# Reading an antibody interface with a DUF1659 protein, swap by swap

The target is a DUF1659 domain-containing protein from Lactobacillaceae, and the sequence here may be just one domain of it. Its binding site is one face of a helix, together with the neighbouring strands and loops.

Target sequence: MAVQTVFNSSKLRIDYMKEGSEKLKSLTLTNLDKNATNEQIGQIVDSVKPLINGTIAAFYLTKVERGIDDAD

The binder is an antibody Fv, which starts as: VH: EVQLVQSGAEVKKPGESLKISCKGSGYTFTKDPIGWVRQMPGKGLEWMGMIIPLIGYSYYSEKFKVQVTISADKSISTAYLQWSSLKASDTAMYYCARQNSKLGYALDYWGQGTLVTVSS VL: DIVMTQTPLSLSVTPGQPASISCRSSQSLVSVKGKNLLHWYLQKPGQSPQLLIYEASKRFSGVPDRFSGSGSGTDFTLKISRVEAEDVGVYYCMQSVGAPLTFGQGTKVEIK

The two are predicted to dock like this:
């Protein structure tokens, strides 16, 4: 069996600490384009800064691909 | 030049649905959020929420969270504000504005406004 | 939510005289990067709001230098050094340090 994969989904999780808090919080954004560039990810992170009003500790990109059977 | 052009004025009855539009041009539409601002007759400005057009992520002020839906179609550089069931209290001017992250998220360019009148 | 309080709510100014509008917030508007995320808008009669000052003190493109902003933290001021007839309208402050973004109640400026 020859295995191929196709794009299924992409998520961006942003971990942050609100101003004056040491508690880690997360914002998860779905529906990223399969071809999302690092520049576009940066634009998304910049766009959400008013929502978090805090320090970004890290962010994580998760891509999921679905395996498909090679057609004969 | 940056422009946000909104759909025309609407006269509606309570219970009707409505979707108004805001089309951006003169900049890369997906680089900045679009915010929606309500101004009731003779009143001040209220931020309703925003959308990140690149990914379709919407955030709502708690006051408006269940009353409206904010959406976008990035392929035509357009954001939308919609009601499933209008109330007379929805009578207001509605503005869209670009939230410019490079200017501290100031609303730097505004649409011309869409007057929505809801009367029985 | 961050409450924005403007004073005065109305003022009547002789042409050529200065005007000053105060905006106070219920919380600090200083971002983690040290910027004061406070912005000023003018809504002229029958028009959309327009940005005047961003980040407390920076004039937006095309805004005359008779408009200036100052302040930090929770207390901010917009000044018009010499009021002109075209400056009539309602002035709003707005914070963008935290969602929901919130406006002051507005200050109506008129020529007497």
């Amino acid at each position: 069996m020859a295995v191929q994969t196709v794009f299924n989904s992409s998520k961006l999780r942003i971990d942050y600490m609100k101003e004056g808090s040491e508690k880690l919080k997360s914002l998860t954004l779905t529906n990223l384009d399969k071809n999302a560039t690092n520049e576009q990810i940066g634009q998304i992170v910049d766009s959400v800064k008013p929502l978090i009003n805090g320090t970004i500790a890290a962010f994580y990109l998760t891509k999921v691909e679905r395996g498909i059977d090679d057609a004969d | 030049e940056v422009q946000l052009v909104q759909s025309g004025a609407e006269v509606k009855k309570p219970g009707e649905s409505l979707k108004i539009s805001c089309k951006g041009s003169g900049y890369t539409f997906t680089k900045d959020p679009i915010g929606w601002v309500r101004q009731m007759p003779g009143k001040g400005l209220e931020w309703m929420g925003m959308i990140i057009p690149l990914i379709g992520y919407s955030y709502y002020s708690e006051k408006f969270k269940v009353q409206v839906t904010i959406s976008a179609d990035k392929s035509i550089s357009t954001a939308y504000l919609q009601w499933s069931s209008l109330k007379a209290s929805d009578t207001a001017m509605y503005y869209c504005a670009r939230q410019n992250s490079k200017l501290g998220y100031a609303l730097d360019y505004w649409g011309q406004g869409t007057l929505v009148t809801v009367s029985s | 939510d961050i409450v924005m309080t403007q004073t005065p709510l109305s003022l009547s100014v002789t042409p050529g005289q200065p005007a000053s509008i105060s905006c106070r917030s219920s919380q600090s508007l200083v971002s983690v990067k040290g910027k004061n995320l406070l912005h000023w808008y003018l809504q002229k009669p029958g028009q959309s709001p327009q940005l005047l000052i961003y980040e407390a003190s920076k004039r937006f493109s095309g805004v005359p230098d008779r408009f200036s902003g100052s302040g930090s933290g929770t207390d901010f001021t917009l000044k018009i050094s010499r009021v002109e007839a075209e400056d009539v309208g309602v002035y709003y402050c707005m914070q963008s340090v935290g969602a929901p973004l919130t406006f002051g109640q507005g200050t109506k400026v008129e020529i007497k």

The target's helix presents Q43, I44, D46, S47, K49, P50 and L51, with L29 on a strand alongside. Binder residues are marked heavy or light, and unmarked residues belong to the target. Numbering runs sequentially along each chain.

Every structure and outcome here is computed, and none comes from an assay. Each variant is compared with the baseline, the best design so far.

## Heavy K31H

Does heavy K31H strengthen the antibody's binding to the target?

Prediction: No, binding stays about the same. In CDR-H1, the lysine rests against Q43. Histidine keeps that contact and adds a hydrogen bond to it, which may be worth little where water competes. The baseline is unchanged.

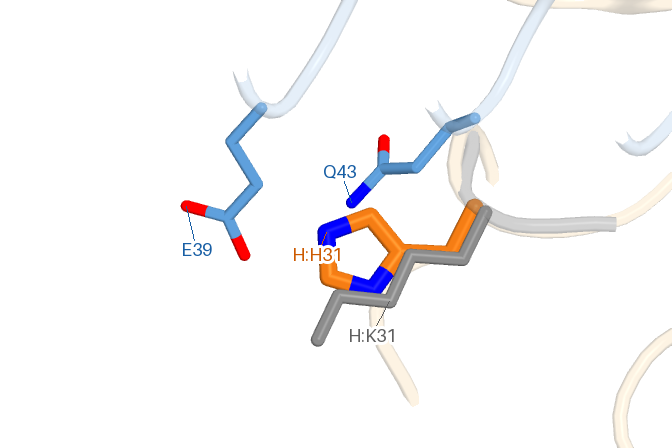
Heavy K31H beside target E39 and Q43, with the old side chain in gray, the new one in orange and target residues in blue. These views use one predicted model apiece and draw its polar contacts as dashes; a bond that most other predictions lack is treated as absent in the text.

## Heavy M50H

Would heavy M50H be a step backward for this binder?

Prediction: Yes, binding worsens. This CDR-H2 methionine lies against L51, and with histidine the antibody cannot be placed reliably on the target. A polar ring probably suits the leucine less well than a flexible, nonpolar chain does.

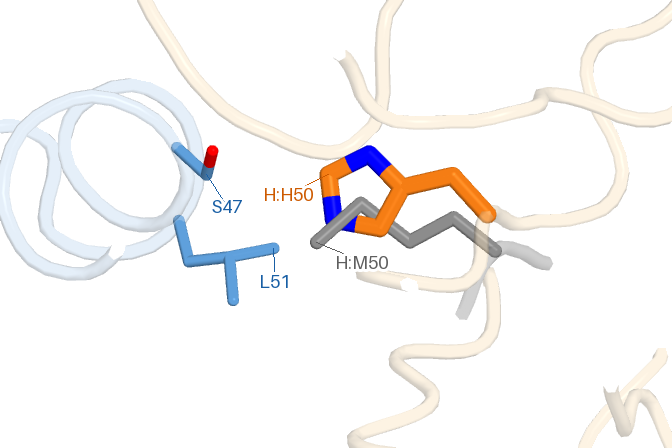
Heavy M50H with target S47 and L51.

## Heavy M50W and heavy Y59L

If you tried heavy M50W with heavy Y59L, what would you anticipate for binding?

Prediction: A decline. Both original CDR-H2 residues touch L51, and the variant yields no trustworthy complex. Tryptophan may crowd that spot, or leucine may cover it less well than tyrosine, but the pair cannot tell us which.

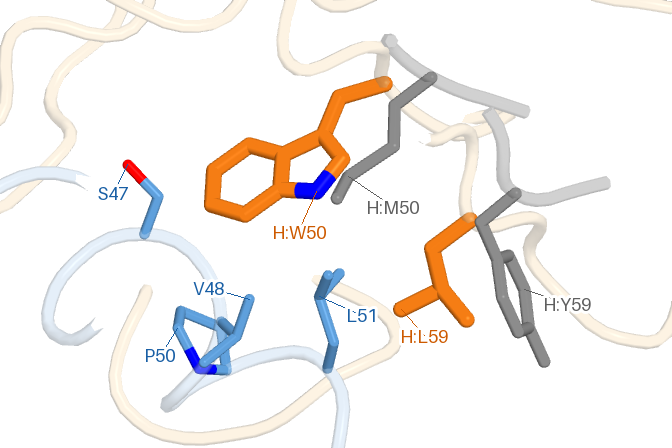
Heavy M50W and heavy Y59L near target S47, V48, P50 and L51.

## Light A99W

Does light A99W strengthen binding?

Prediction: No, binding gets weaker. The CDR-L3 alanine touches L51, and its backbone hydrogen-bonds to the backbone of P50. With tryptophan, the binding arrangement becomes uncertain. Such a close approach probably leaves no room for a large ring.

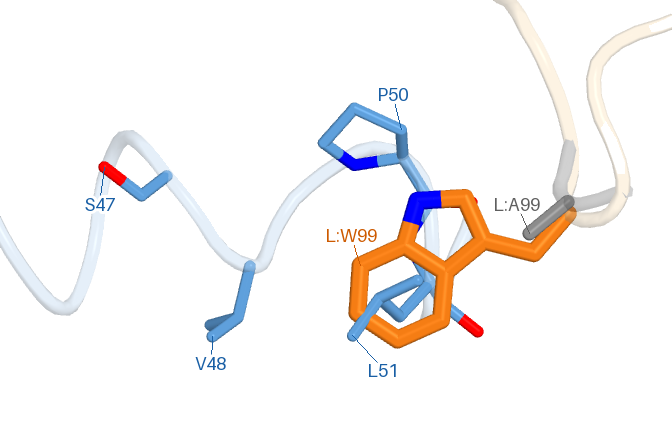
Light A99W, overlaid on the baseline's pose, near target S47, V48, P50 and L51.

## Heavy K31V and light A99L

Would heavy K31V with light A99L set this binder back?

Prediction: Yes, binding worsens. The original residues meet Q43 at one end of the site and P50 and L51 at the other, but the variant's placement is too doubtful to read. Crowding at light position 99 would fit the tryptophan result, though the valine may also contribute.

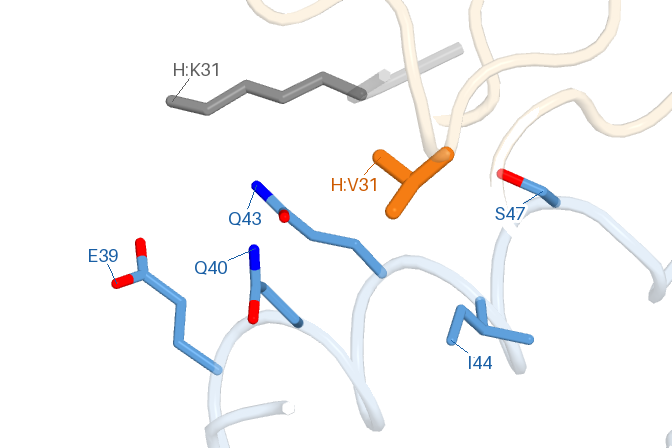
Heavy K31V near target Q40, Q43, I44 and S47.

## Heavy Y105Q

If you tried heavy Y105Q, what outcome would you anticipate?

Prediction: An improvement. The CDR-H3 tyrosine leans on D46 and P50 and hydrogen-bonds to the D46 backbone. Glutamine gives up the packing against D46 but keeps the rest. Meanwhile, heavy Y57 gains contact with L51 and light A99 settles against P50, so the slimmer side chain may let the antibody seat more closely. This variant becomes the baseline.

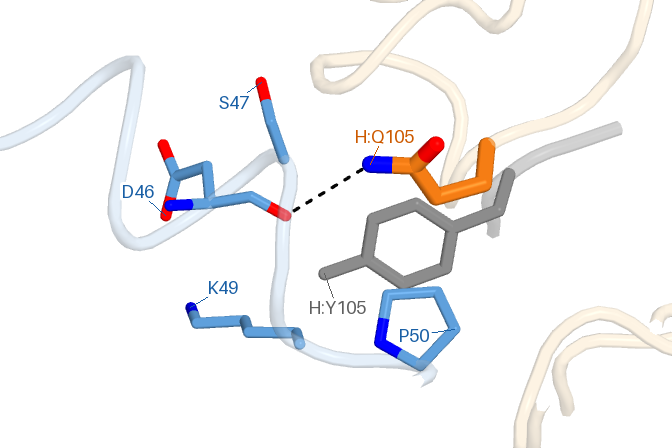
Heavy Y105Q with target D46, S47, K49 and P50.

## Heavy S101T

Does heavy S101T strengthen the hold on the target?

Prediction: Yes, it strengthens binding. This CDR-H3 serine only grazes D46 and S47, whereas threonine fits against both. Heavy Q105 also gains a hydrogen bond to the S47 backbone. The extra methyl group plausibly fills a small gap while the hydroxyl still suits its polar neighbours. The swap joins the baseline.

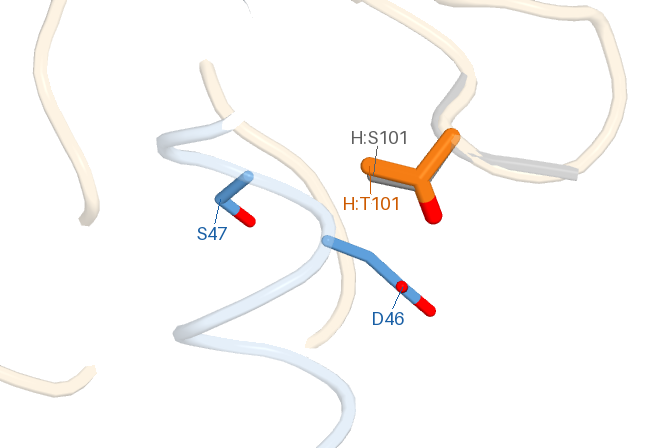
Heavy S101T beside target D46 and S47.

## Heavy Y57V

Would heavy Y57V be a step backward?

Prediction: Yes, binding worsens. From CDR-H2, the tyrosine spans L29 on the strand and L51 on the helix. Valine loses L51 and scarcely reaches L29. It is hydrophobic, but apparently too short to cover this patch.

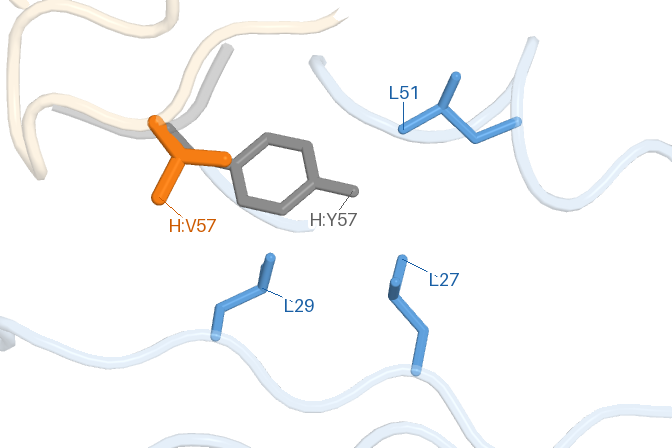
Heavy Y57V with target L27, L29 and L51.

## Heavy Q105Y and light S96G

What would you expect if you combined heavy Q105Y with light S96G?

Prediction: A decline. Tyrosine regains packing against D46 but lacks glutamine's bond to the S47 backbone. Light V32 also loses its packing against G54, as does light A99 against P50. At light position 96 in CDR-L3, serine and glycine alike just brush P50. The earlier single swap points toward the tyrosine, without clearing the glycine.

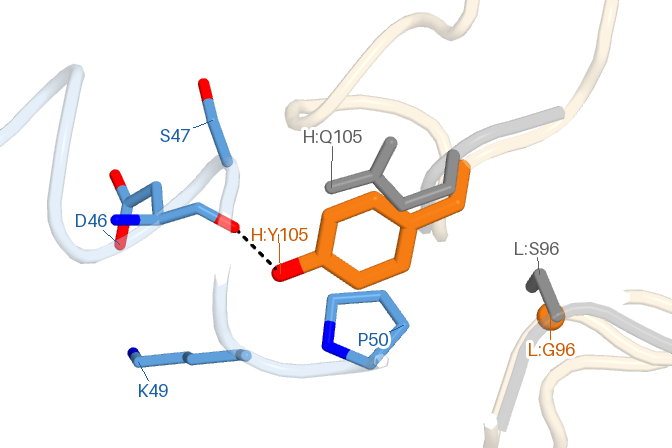
Heavy Q105Y and light S96G near target D46, S47, K49 and P50.

## Heavy T101Y

Does heavy T101Y strengthen binding?

Prediction: No, binding gets weaker. Threonine sits against D46 and S47. Tyrosine keeps D46 but trades S47 for Q43, and heavy K31 loses its own contact with Q43. The ring seems to overshoot a space that threonine fits.

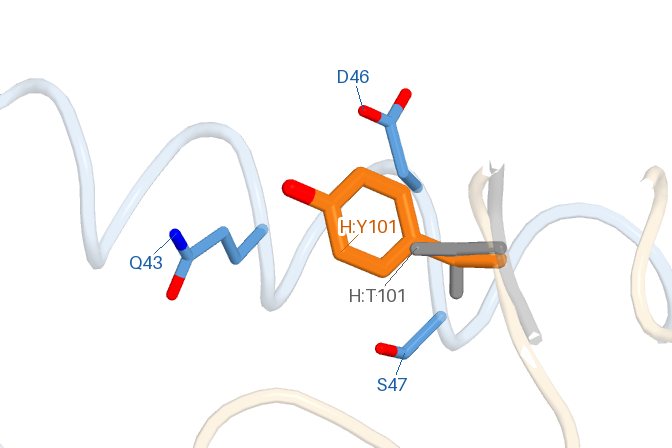
Heavy T101Y with target Q43, D46 and S47.

## Heavy Q105Y and light L101F

Would heavy Q105Y with light L101F be a step backward?

Prediction: Yes, binding worsens. In CDR-L3, phenylalanine touches P50 as leucine does. The bond from heavy position 105 to the S47 backbone disappears again, along with the same light-chain packing against G54 and P50, and heavy T101 loses S47. The repeated losses suggest that tyrosine props the interface open, although phenylalanine's share is unknown.

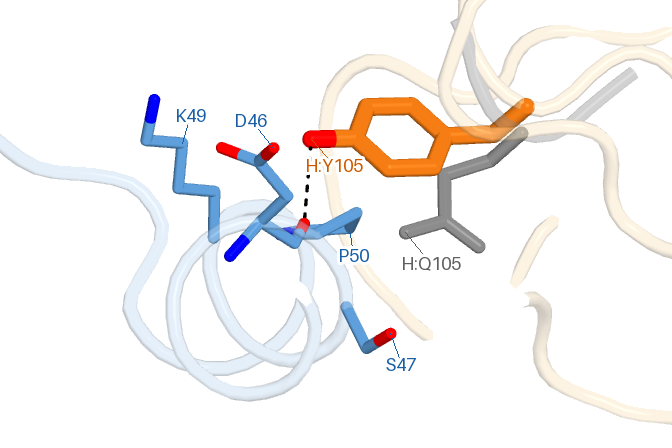
Heavy Q105Y beside target D46, S47, K49 and P50.

## Light G98M

If you tried light G98M, what would you anticipate?

Prediction: Essentially no change. Glycine and methionine both only skim P50 and N53, so the added CDR-L3 side chain seems to find little to hold. Light A99 loses its contact with L51 at no evident net cost. The baseline keeps glycine.

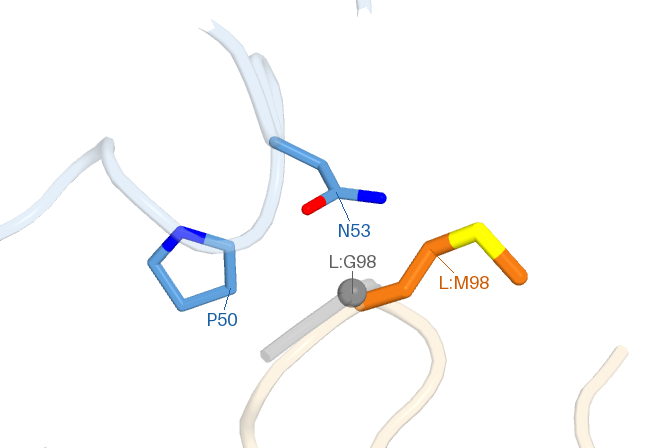
Light G98M near target P50 and N53.

## Heavy I52M

Does heavy I52M tighten binding to the target?

Prediction: No, binding gets weaker. The CDR-H2 isoleucine rests on S47, while methionine reaches I44 and V48 as well. The contacts alone do not explain the loss. Perhaps a stiffer, branched side chain fits here with less strain.

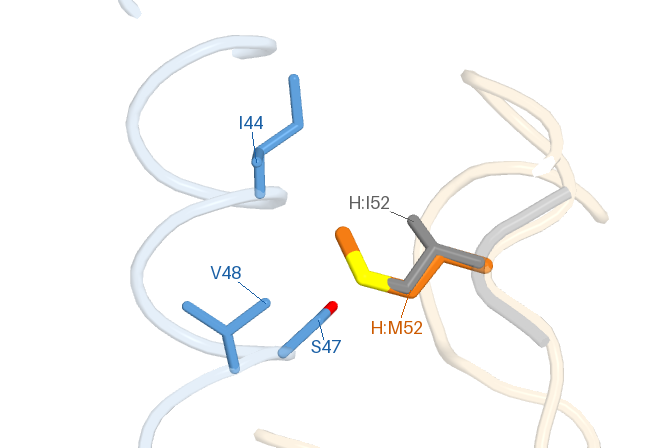
Heavy I52M with target I44, S47 and V48.

## Heavy K31Q and light K33D

Would heavy K31Q with light K33D be a step backward?

Prediction: No, a step forward. Light K33 in CDR-L1 holds a positive charge near the target's positive K49, hardly touching it, whereas aspartate forms a salt bridge with K49. At heavy position 31, glutamine replaces packing against Q43 with glancing contact to Q43 and S47. The charge reversal is a plausible explanation, but neither swap is tested alone. Both enter the baseline.

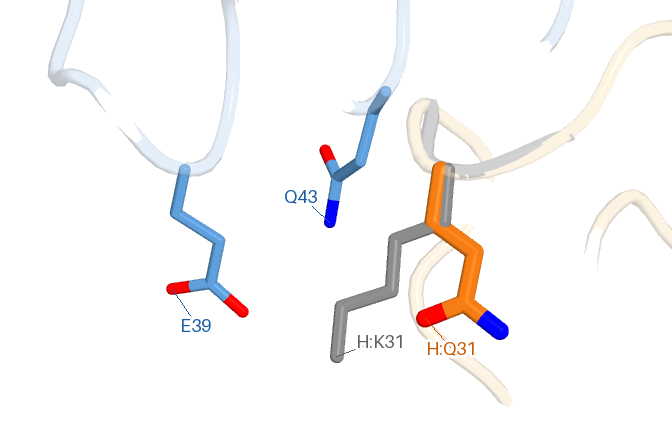
Heavy K31Q beside target E39 and Q43.

## Heavy P33T and heavy I55N

What outcome would you anticipate from heavy P33T with heavy I55N?

Prediction: A decline. In CDR-H1, threonine exchanges proline's packing against S47 for a hydrogen bond. In CDR-H2, asparagine keeps the backbone bond to N31 and adds a bond to the T30 backbone, but gives up isoleucine's packing against L29, N31 and I44.

Elsewhere, heavy Q31 meets Q43, heavy Y57 meets L27 and heavy K74 forms a salt bridge with target D33, while heavy Q105 loses its bond to S47. The gains apparently fail to repay the lost packing and that bond, and either swap could be responsible.

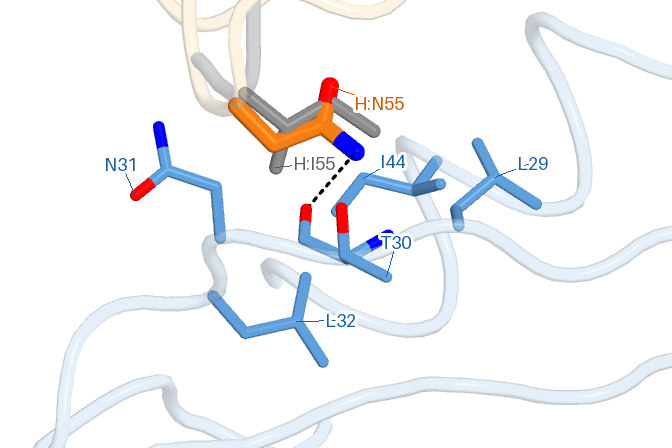
Heavy I55N among target L29, T30, N31, L32 and I44.

## Heavy I52W

Does heavy I52W strengthen binding?

Prediction: No, binding gets far weaker. Isoleucine sits directly against the helix at S47, and with tryptophan no dependable binding arrangement emerges. The bulky ring probably cannot fit between the two proteins.

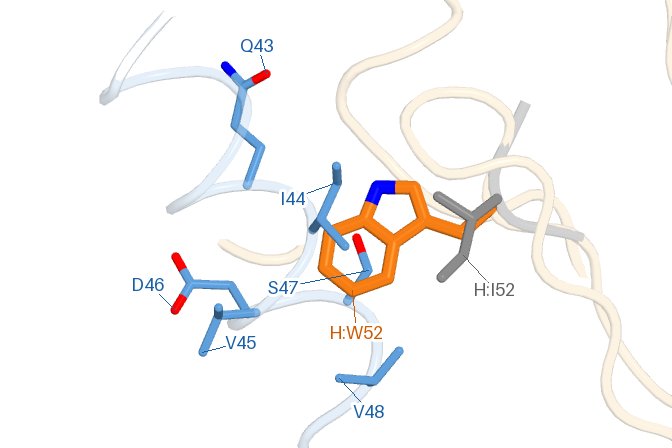
Heavy I52W, overlaid on the baseline's pose, beside target Q43 through V48.

## Heavy I55W and heavy Y57V

Would heavy I55W with heavy Y57V set this binder back?

Prediction: Yes, binding worsens greatly. Tryptophan keeps L29 and I44 and reaches L12 and L32, but loses both the packing and the backbone bond with N31. Valine touches L29 and again misses L51. Since heavy Y57V is unfavourable alone, it probably contributes, while tryptophan's own effect is not isolated.

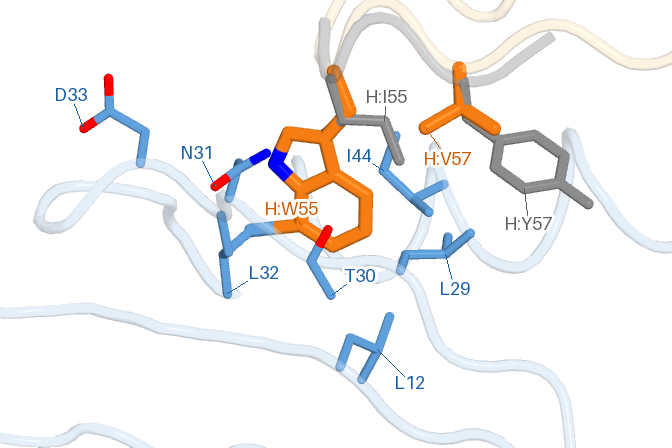
Heavy I55W and heavy Y57V near target L12, L29, N31, L32 and I44.

## Heavy I52P

If you tried heavy I52P, what would you expect for binding?

Prediction: A decline. Proline touches S47 as isoleucine does, but nearby heavy I55 loses its packing against N31. Proline restricts the backbone and may reshape CDR-H2, so a swap can keep its own contact yet disturb a neighbour's.

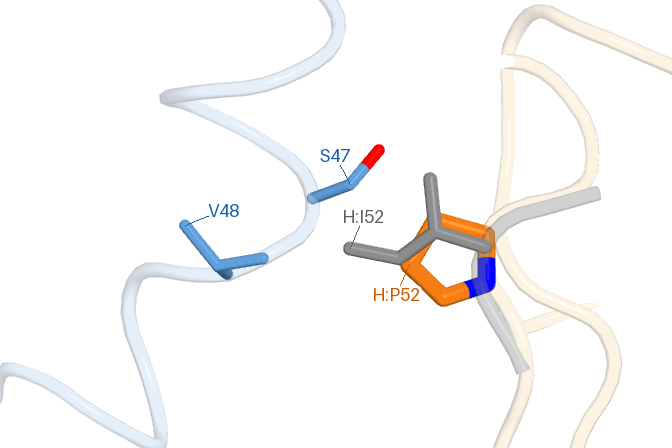
Heavy I52P with target S47 and V48.

## The resulting design

The best variant carries heavy K31Q, heavy S101T, heavy Y105Q and light K33D. It is predicted to bind far better than the starting design, and its interface is modelled with confidence.

Final sequence: VH: EVQLVQSGAEVKKPGESLKISCKGSGYTFTQDPIGWVRQMPGKGLEWMGMIIPLIGYSYYSEKFKVQVTISADKSISTAYLQWSSLKASDTAMYYCARQNTKLGQALDYWGQGTLVTVSS VL: DIVMTQTPLSLSVTPGQPASISCRSSQSLVSVDGKNLLHWYLQKPGQSPQLLIYEASKRFSGVPDRFSGSGSGTDFTLKISRVEAEDVGVYYCMQSVGAPLTFGQGTKVEIK

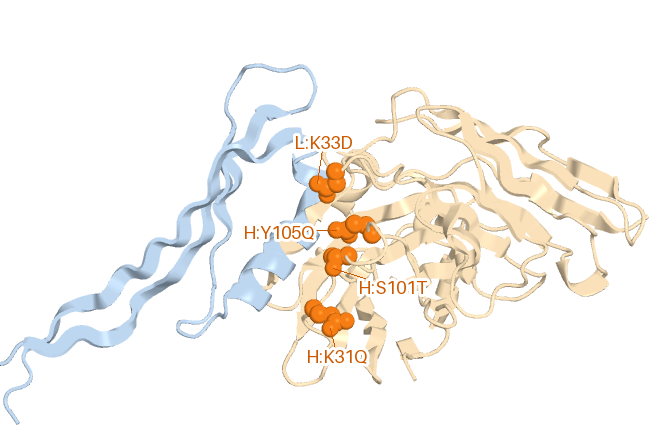
The whole final complex, with the target in pale blue, the binder in pale orange and the side chains that differ from the start as orange spheres.

## What does this target want from a binder?

The predictions favour hydrophobic cover over L29, I44 and L51, supplied by heavy M50, heavy L54, heavy I55, heavy Y57 and heavy Y59. Heavy P33 and heavy I52 sit against S47, and at heavy position 52 isoleucine outranks methionine, proline and especially tryptophan.

Around D46 and S47, they favour polar side chains of modest size: threonine at heavy position 101, and glutamine at heavy position 105 to bond with the target's backbone. Beside P50, a small residue such as light A99 appears to suit the close approach of the backbones. Opposite K49, an acidic residue such as light D33 looks favourable, though that evidence comes from a paired swap.

The predictions argue against large rings at heavy positions 52, 101 and 105 or light position 99, a short side chain at heavy position 57, and polar replacements in the hydrophobic patch. Extra contacts alone do not ensure stronger predicted binding, so choose side chains that fit their space and preserve their neighbours' contacts.